# Reshaping a Two-Helix Contact Surface on a CheC Protein

## The target and its site

The target was a putative inhibitor of MCP methylation, CheC, from Spirochaetales; the sequence shown may be only one domain of it. CheC proteins take part in bacterial chemotaxis, the signaling that steers swimming cells.

Target sequence: MQAKIINPFLAAAIALFKDTFGLEAVAGEIYAVQDQINHRWEISGVLGITGDHHGVVALRLPRVLADKMLHKSGVHTRDEHERQEMVNNMVGELTNIIAGNAANQFEDADIDISPPVVVLGAHHEIHWPRIAPVIGIPFRTPAGPFEVDVCLQ

The site was formed by stretches of helix and the loops beside them. Its greasy part comprised the target's Phe21, Val75, Met86, Met90, Leu94 and Ile97. Around these lay acidic residues (Asp19, Glu82, Glu85, Glu93), basic ones (Lys72, Arg78) and a polar loop running from Gly74 through His76 to Arg78. A binder therefore had to cover a nonpolar patch while matching charges at its edges.

The starting binder was a minibinder of 88 residues that met the target through its first and third helices.

Starting binder sequence: NEELREAFIRDHREFVEKYGEGYDPDDDEDLEEFFEEFFREFFEKYLEGFDFDEFSEEFLELKRILKKLFKFLVRLLYKKRRRRARNQ

Folding the sequences together gives this model.
């Protein structure tokens, strides 16, 4: 996967975390994702991209980071059910923003983005299309790690 | 600064609760108008005493960042409100 495809997602994630949450995200070494089960991600926001490029993008994070981010957004919830619902809504919207901002950087490309879905649970699986390698962009923040996974052609 | 961010988030919630039903969060032009109304009040309340040049690069960058934060918060909270007010 070319740097022209990866760098927009990297930049979009850094800008989003800084502008929305005041969290400085530092990118780690990009890698080919191979282990679909033994991972630390408890929540993934997943969406599809179609058009001049097509594939799947995911924002993946541990629950503790999601909870901190929801708290920083000023959202008040009455119980765990409502908190989980708001975390899901937040992760979906963040995935949509990252993908949308990244796609806007694709020069002369007509791109459509699907509504996001949120996948939960320790060891949850994402069934990636077999069109390209899945590339992981890991990040560290003072509030915890996250990752953006991109499978795009 | 963190105190200003917290004030922004608090006042945004009150503003959206009071005026949010008149705007479509999926319409970017509506959100821009909504932000401008909110920002005018926010500026008067918290920023007027700092003698900002409204055309300075620092002010415009601050406004740009706050606009992004505003749009995110409206979309997050509006989805919750729309579910509750579905039949209205």
């Amino acid at each position: 996967m070319q740097a022209k495809i990866i760098n927009p997602f990297l930049a979009a994630a850094i800008a989003l975390f800084k502008d929305t949450f005041g969290l400085e995200a530092v990118a780690g070494e990009i890698y080919a994702v191979q282990d679909q089960i033994n991972h630390r991600w408890e929540i993934s926001g997943v969406l599809g991209i179609t058009g001049d490029h097509h594939g799947v993008v995911a924002l993946r994070l541990p629950r503790v980071l999601a909870d901190k981010m929801l708290h920083k957004s000023g959202v008040h919830t009455r119980d765990e059910h409502e908190r989980q619902e708001m975390v899901n809504n937040m992760v979906g919207e963040l995935t949509n923003i990252i993908a949308g901002n990244a796609a806007n950087q694709f020069e002369d490309a007509d791109i459509d983005i699907s509504p996001p879905v949120v996948v939960l649970g320790a060891h949850h699986e994402i069934h990636w299309p077999r069109i390209a390698p899945v590339i992981g962009i890991p990040f560290r923040t003072p509030a915890g790690p996250f990752e953006v996974d991109v499978c795009l052609q | 600064n963190e105190e200003l961010r917290e004030a922004f988030i608090r006042d945004h919630r009150e503003f959206v609760e009071k005026y949010g039903e008149g705007y479509d969060p999926d319409d970017d032009e509506d959100l821009e108008e909504f932000f401008e109304e909110f920002f005018r009040e926010f500026f008067e309340k918290y920023l007027e005493g700092f003698d900002f040049d409204e055309f300075s690069e620092e002010f415009l960058e601050l406004k740009r960042i706050l606009k992004k934060l505003f749009k995110f918060l409206v979309r997050l909270l509006y989805k919750k409100r729309r579910r509750r007010a579905r039949n209205q």

On helix 1, the binder's Arg5 hydrogen-bonded to the backbone of target Thr20 and lay against Phe21, Ile9 touched Ser73, and Arg13 reached the backbone of Gly74 and the side of His76. On helix 3, Phe72 and Leu76 covered the greasy patch, while Lys68, Lys80 and Arg83 formed salt bridges with target Asp19, Glu82 and Glu85.

All structures and all gains, losses or ties described here were computed, not measured. "The parent sequence" means the best-ranked design at that point, and each mutant was compared with it.

## K80Q

The complex between the target and the K80Q mutant was predicted to be weaker than that of the parent sequence. In the parent, the binder's Lys80 paired with target Glu82 and rested on Met86. The mutant's own placement was too uncertain for its new contacts to be read. Glutamine is polar but uncharged, so the loss of the salt bridge probably counted against it. Lys80 stayed.

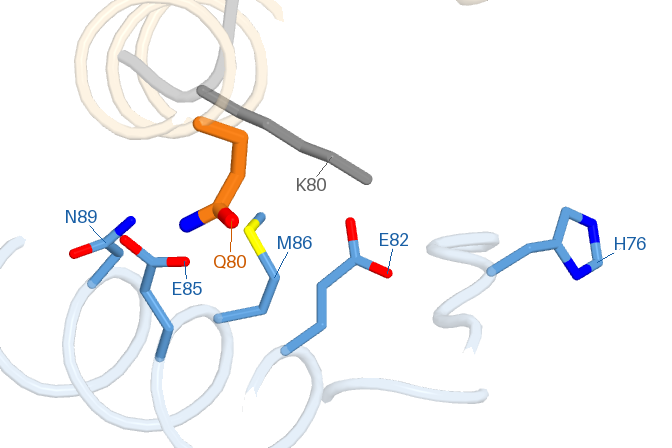
The K80Q swap laid onto the parent's pose, with the old side chain gray, the new one orange and the target's His76, Glu82 and Met86 among the residues in blue. These views use one predicted model apiece and draw its polar contacts as dashes; some don't hold up in repeat predictions, and the text doesn't count them.

## R5A/R13Y/F72Q

Computed for R5A/R13Y/F72Q: weaker binding to the target than the parent sequence. Three established contacts were altered together. Arg5 had held the backbone of target Thr20, Arg13 that of Gly74, and Phe72 had sat among Thr20, Phe21, Glu93 and Leu94. The model gave no dependable pose for the mutant. Polar glutamine was likely a poor replacement for phenylalanine beside Phe21 and Leu94, but the three effects cannot be separated. The parent was unchanged.

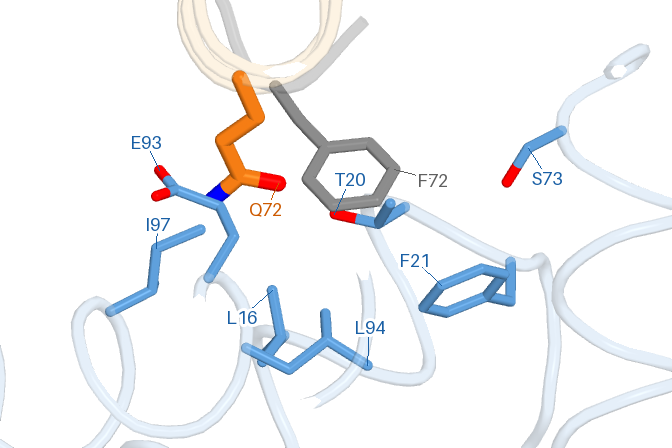
The F72Q swap laid onto the parent's pose, near the target's Phe21, Glu93 and Leu94.

## I9Q/R13L/F72S

Regarding the target, the I9Q/R13L/F72S mutant was predicted to be a worse binder than the parent sequence. The binder's Ile9 had touched target Ser73, Arg13 had bonded to the loop at Gly74, and Phe72 had filled the greasy patch. Where the new side chains settled could not be trusted. Serine is small and polar, so it probably left much of Phe72's nonpolar contact unmade; how much the other two swaps mattered is unknown. None was kept.

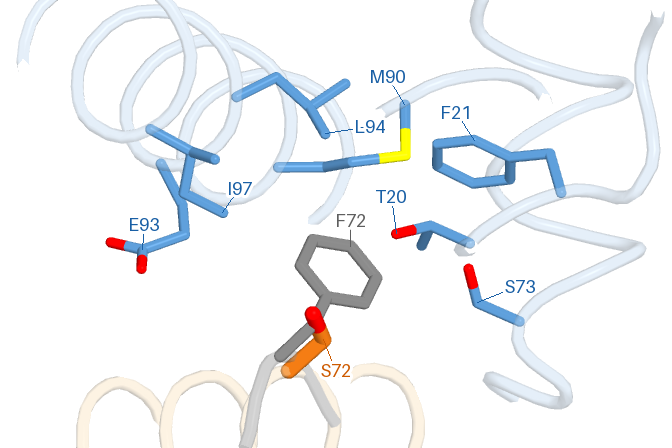
The F72S swap laid onto the parent's pose, near the target's Phe21, Met90 and Leu94.

## R64N/L73Y

Scoring R64N/L73Y suggested poorer binding to the target than the parent sequence. The binder's Arg64 had only brushed target Asp19, whereas Leu73 had rested on Ser73. The mutant's contacts were not predicted with enough confidence to compare. Tyrosine is bulkier than leucine and may have fitted badly, but the exchange of Arg64 for uncharged asparagine came with it, so neither swap can be blamed alone. Both were dropped.

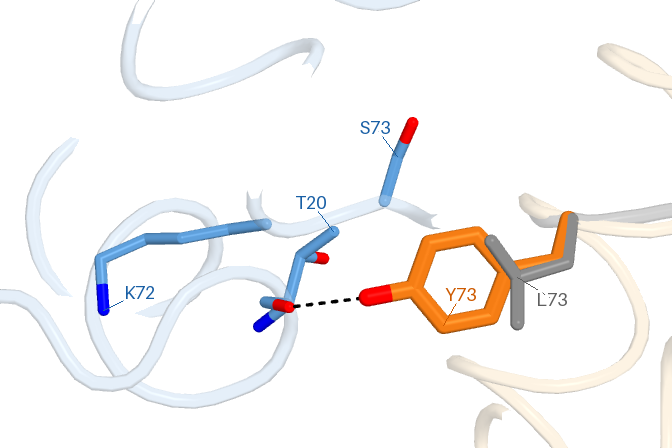
The L73Y swap near the target's Thr20, Lys72 and Ser73.

## E2Y/R75L

Per the model, E2Y/R75L probably lowered affinity for the target relative to the parent sequence. Both positions faced residues of opposite charge: the binder's Glu2 made slight contact with target Lys72, and Arg75 lay along Glu93. The swaps removed both charges. That loss is a plausible cause of the weaker prediction, though the mutant's pose was unclear and the two changes were not tested apart. Glu2 and Arg75 remained.

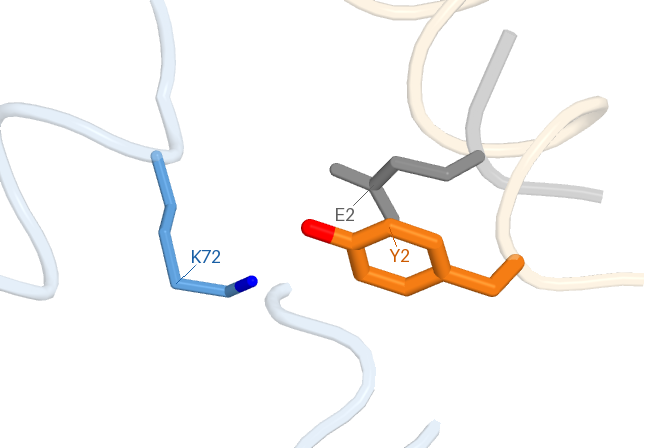
The E2Y swap near the target's Lys72.

## R5A/F72M/K80A

The complex between the target and the R5A/F72M/K80A mutant was predicted to be weaker than that of the parent sequence. Methionine kept position 72 nonpolar, but alanine removed the long, charged side chains that had bonded to the backbone of target Thr20 (Arg5) and paired with Glu82 (Lys80). Those losses may have outweighed whatever Met72 retained. No reliable set of new contacts was available to check this, and the parent carried on.

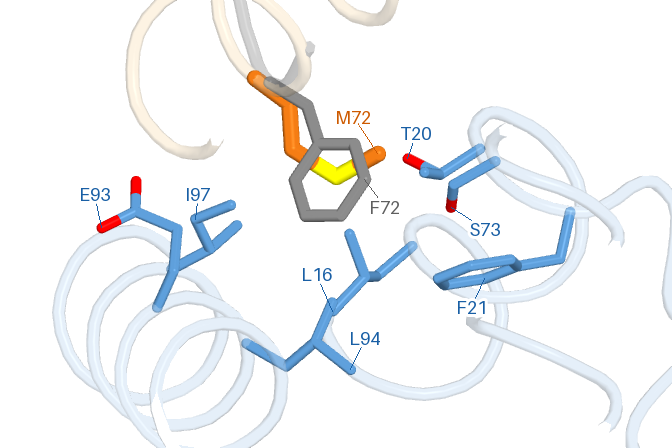
The F72M swap laid onto the parent's pose, near the target's Phe21, Glu93 and Leu94.

## K18E/K80N/R83Y

Computed for K18E/K80N/R83Y: weaker binding to the target than the parent sequence. The binder's Lys18 had no lasting contact with the target, but Lys80 and Arg83 had formed salt bridges with target Glu82 and Glu85. The mutant gave up both positive charges facing this acidic stretch, which probably hurt. Its pose was not dependable, and the result does not show how any one of the swaps would behave alone. All three were set aside.

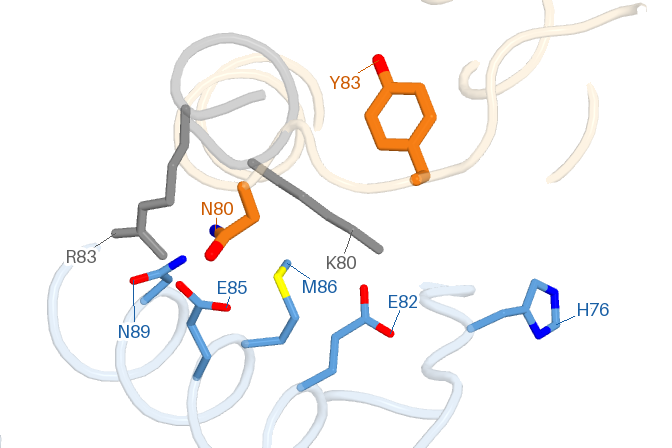
The K80N and R83Y swaps laid onto the parent's pose, near the target's Glu82, Glu85 and Met86.

## R5Y

Regarding the target, the R5Y mutant was predicted to be a worse binder than the parent sequence. This swap stood alone, so the result belongs to position 5. The parent's Arg5 had hydrogen-bonded to the backbone of target Thr20 while lying against Phe21. Tyrosine could offer Phe21 an aromatic ring, but not arginine's charge or its several hydrogen-bonding groups, which probably mattered more. The model did not settle where Tyr5 would go. Arg5 was retained.

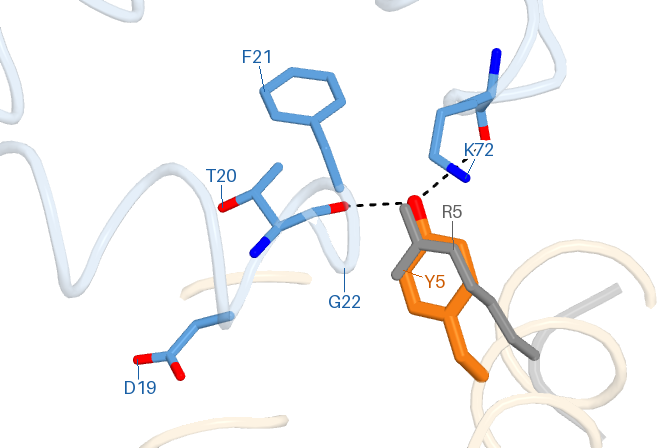
The R5Y swap near the target's Thr20, Phe21 and Lys72.

## R83Y

Scoring R83Y suggested far better binding to the target than the parent sequence. The binder's Arg83 had paired with target Glu85; Tyr83 gave up that salt bridge and lay against both Glu82 and Glu85. Nearby, the binder's Arg84 came to rest on target Arg78 and Glu82, while Arg75 lost its contact with Glu93. The tyrosine's broad ring may have covered this edge better than a single ion pair did. R83Y was carried forward into a new parent sequence.

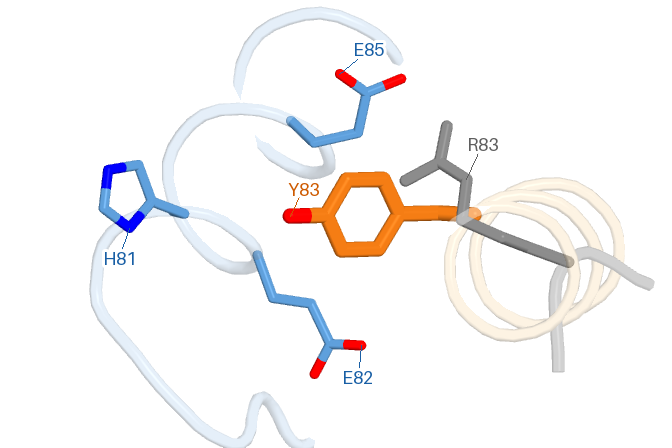
The R83Y swap, with the old binder laid onto the new pose, near the target's His81, Glu82 and Glu85.

## K80Q beside Tyr83

Per the model, K80Q probably lowered affinity for the target by a large margin relative to the new parent sequence. In that parent, the binder's Lys80 no longer paired with target Glu82; it hydrogen-bonded to the backbone of His76 and touched Met86. Glutamine can also hydrogen-bond, but it is shorter and uncharged, which may have cost it here. The mutant's pose was too uncertain to confirm this. Lys80 stayed once more.

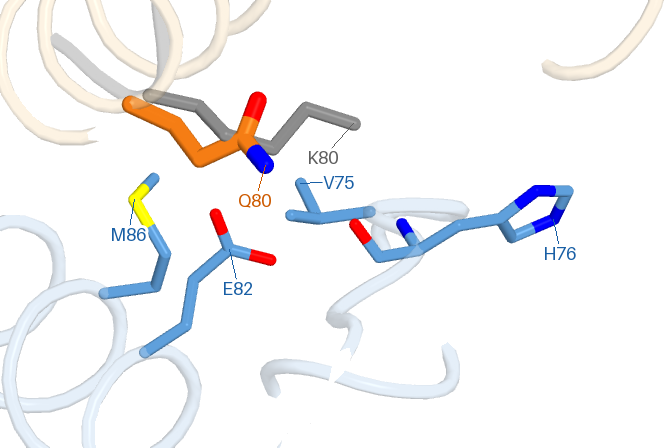
The K80Q swap laid onto the parent's pose, near the target's His76, Glu82 and Met86.

## K18E/K80Q

The complex between the target and the K18E/K80Q mutant was predicted to be far weaker than that of the parent sequence. The binder's Lys18 made no steady contact with the target, so K18E had no obvious interface role. Lys80, by contrast, had held the backbone of target His76. K80Q alone had also fallen far short, so the loss may have come largely from position 80, with K18E offering no visible rescue. Neither swap was kept.

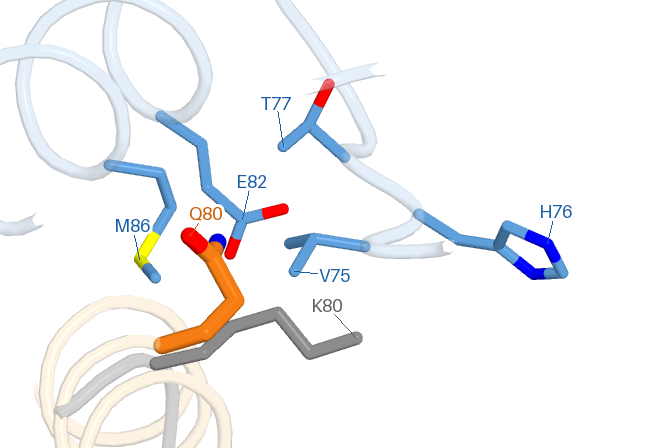
The K80Q swap laid onto the parent's pose, near the target's His76, Glu82 and Met86.

## F72N/K80H/Y83T

Computed for F72N/K80H/Y83T: far weaker binding to the target than the parent sequence. The binder's Phe72 had touched target Thr20, Phe21, Glu93, Leu94 and Ile97; Lys80 had held the His76 backbone; Tyr83 had covered Glu82 and Glu85. Replacing two aromatic side chains with small polar ones probably stripped away much of that contact. The contribution of histidine at position 80 could not be singled out, nor could the new pose be relied on. The parent stood.

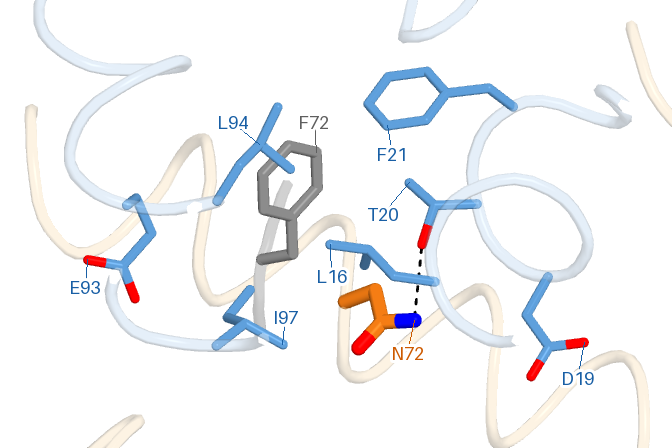
The F72N swap near the target's Phe21, Leu94 and Ile97.

## I9M

Regarding the target, the I9M mutant was predicted to be a worse binder than the parent sequence. The binder's Ile9 had grazed target Lys72, Ser73 and Gly74. Met9 gained a firmer contact with Ser73, yet elsewhere the salt bridge between the binder's Glu2 and target Lys72 disappeared. Arg5 also moved away from Lys72, a residue of like charge. Losing the Glu2 pair may explain the poorer result despite the closer touch at position 9. Ile9 remained.

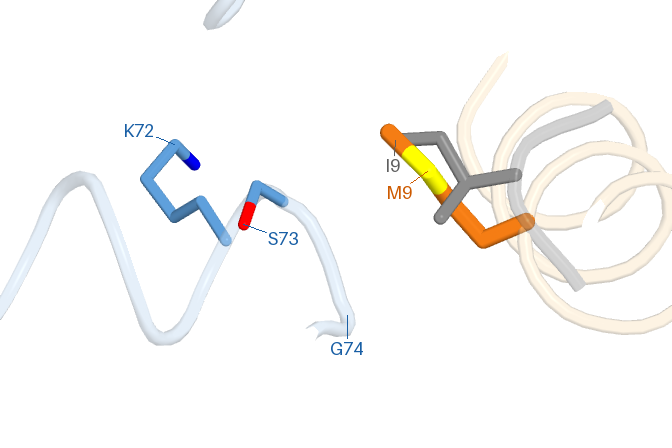
The I9M swap near the target's Lys72, Ser73 and Gly74.

## I65M/F72Y/L76F

Scoring I65M/F72Y/L76F suggested far poorer binding to the target than the parent sequence. All three positions faced the target: Ile65 touched Asp19, Phe72 lay among Phe21, Leu94 and their neighbors, and Leu76 met Val75, Asn89 and Met90. The replacements were not drastic in character, but Phe76 was bulkier than leucine and Tyr72 added a polar hydroxyl. Either could have disturbed a close fit; without a trustworthy pose, the cause stayed open. None was adopted.

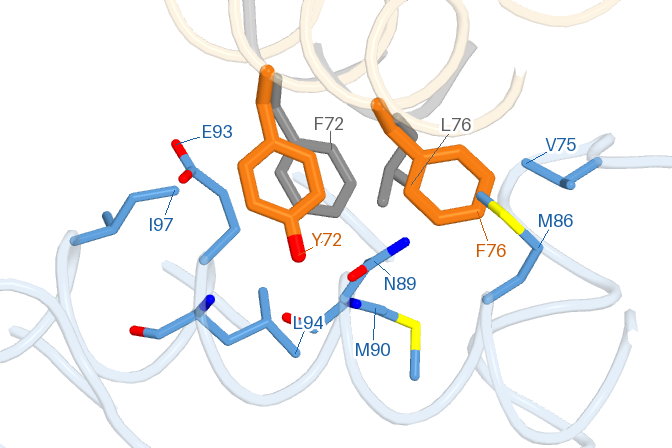
The F72Y and L76F swaps laid onto the parent's pose, near the target's Val75, Met90 and Leu94.

## L77V/K80Q

Per the model, L77V/K80Q probably boosted affinity for the target relative to the parent sequence. Gln80 kept the hydrogen bond to the backbone of target His76 and the contact with Met86, and added a hydrogen bond to Glu82. The binder's Arg84 also bonded to the His76 backbone, while Glu2 lost its salt bridge with Lys72 and Arg13 its contact with His76. Position 77 touched nothing on the target before or after, so the contacts do not explain why K80Q fared well here and badly without L77V. Both swaps were carried forward.

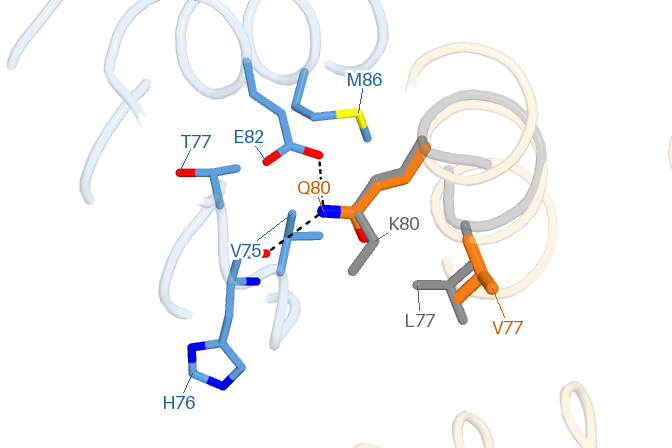
The L77V and K80Q swaps near the target's His76, Glu82 and Met86.

## E2F

The complex between the target and the E2F mutant was predicted to be far weaker than that of the parent sequence. The binder's Glu2 was by now only grazing target Lys72, but its negative charge still suited that basic neighbor. Phenylalanine offered a nonpolar ring instead, and the loss of charge complementarity probably contributed. So large a drop from so slight a contact is not fully explained, and the mutant's pose was unreliable. Glu2 stayed.

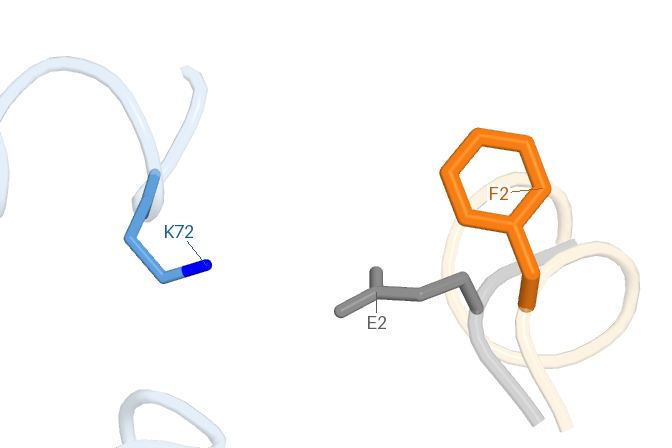
The E2F swap laid onto the parent's pose, near the target's Lys72.

## I9V/R10E/V74A

Computed for I9V/R10E/V74A: tighter binding to the target than the parent sequence. Val9 settled against target Ser73, where Ile9 had made only light contact. The binder's residues 10 and 74 had no steady contact with the target in either version. Elsewhere, Glu2 regained its salt bridge with Lys72, Arg5 lay against Lys72, and Arg13 returned to His76. These recovered helix 1 contacts may account for the gain, but credit cannot be divided among the swaps. All three were carried forward.

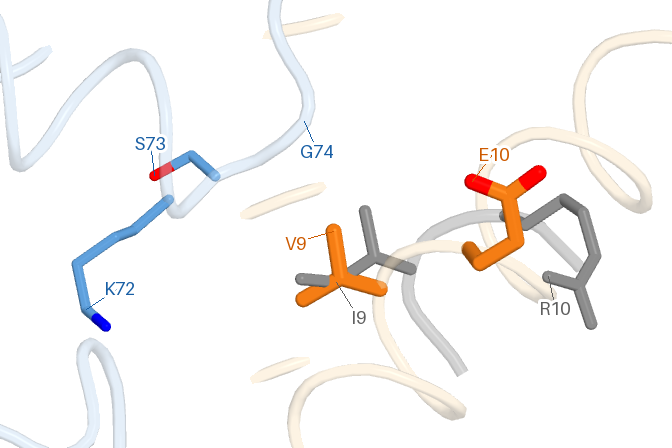
The I9V and R10E swaps near the target's Lys72, Ser73 and Gly74.

## E6Q/K18E/Y78L

Regarding the target, the E6Q/K18E/Y78L mutant was predicted to be a far worse binder than the parent sequence. None of the three positions steadily touched the target, before or after. The visible losses lay elsewhere: the binder's Arg5 left Lys72, and Arg75 left Glu93. Those changes seem too modest to explain the whole drop. The swaps may have disturbed the binder itself, but the contacts cannot show it. The parent was left as it was.

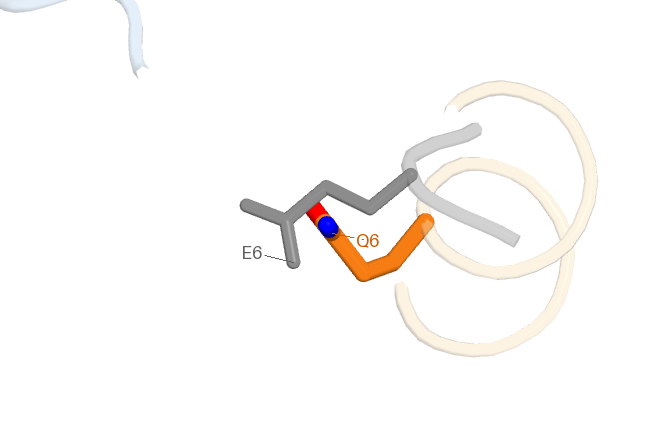
The E6Q swap, with the old binder laid onto the new pose and no target residue close enough to be drawn.

## The final sequence

The best-ranked design was therefore the parent built from R83Y, then L77V/K80Q, then I9V/R10E/V74A. It was predicted to bind far better than the starting binder, through a confidently modelled interface.

Final binder sequence: NEELREAFVEDHREFVEKYGEGYDPDDDEDLEEFFEEFFREFFEKYLEGFDFDEFSEEFLELKRILKKLFKFLARLVYKQRRYRARNQ

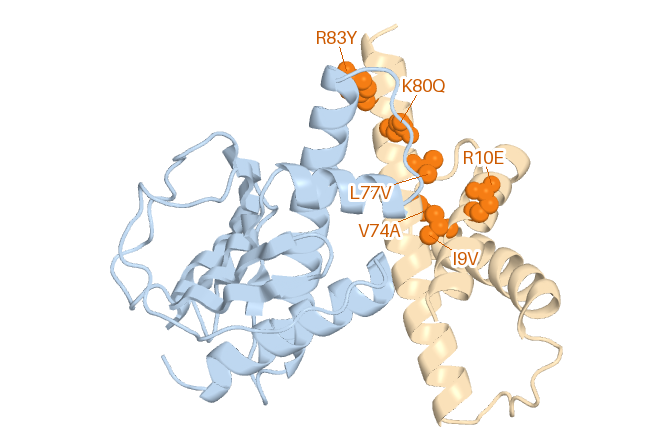
The whole final complex, with the target pale blue, the binder pale orange and the side chains that differ from the start shown as orange spheres.

## What this target wants from a binder

The predictions favored a nonpolar center on helix 3. The binder's Phe72 lay among target Thr20, Phe21, Met90, Glu93 and Leu94, and Leu76 met Val75, Met86 and Met90. Every mutant altering Phe72 ranked worse, whether the newcomer was polar, small, methionine or tyrosine. Each carried other swaps, however, so phenylalanine is the safe choice rather than a proven necessity. Leu76 and Leu73 deserve similar caution: their bulkier aromatic replacements also lost only in company.

At the edges, the predictions favored matched charge. Arg5 suited the Thr20 backbone and Phe21, and tyrosine there lost on its own. Glu2 suited Lys72, and phenylalanine there lost heavily on its own. Arg75 opposite Glu93 fits the same pattern, though its replacement was tried only alongside E2Y. Arg13, near His76, was likewise changed only in losing groups.

Along Glu82 and Glu85, an aromatic side chain was favored at position 83: R83Y alone brought a large predicted gain. The same swap lost beside K18E and K80N, so its neighbors matter. Position 80 needs a side chain that can hydrogen-bond to the His76 loop. Lysine served, and glutamine was favored only together with L77V; alone it lost twice. At position 9, compact valine belonged to a winning group, whereas methionine lost alone.

The main things to avoid are polar replacements in the greasy center, loss of the charges facing Lys72 and Glu93, and the assumption that positions without target contact are free to change. E6Q/K18E/Y78L touched nothing on the target and still ranked far worse.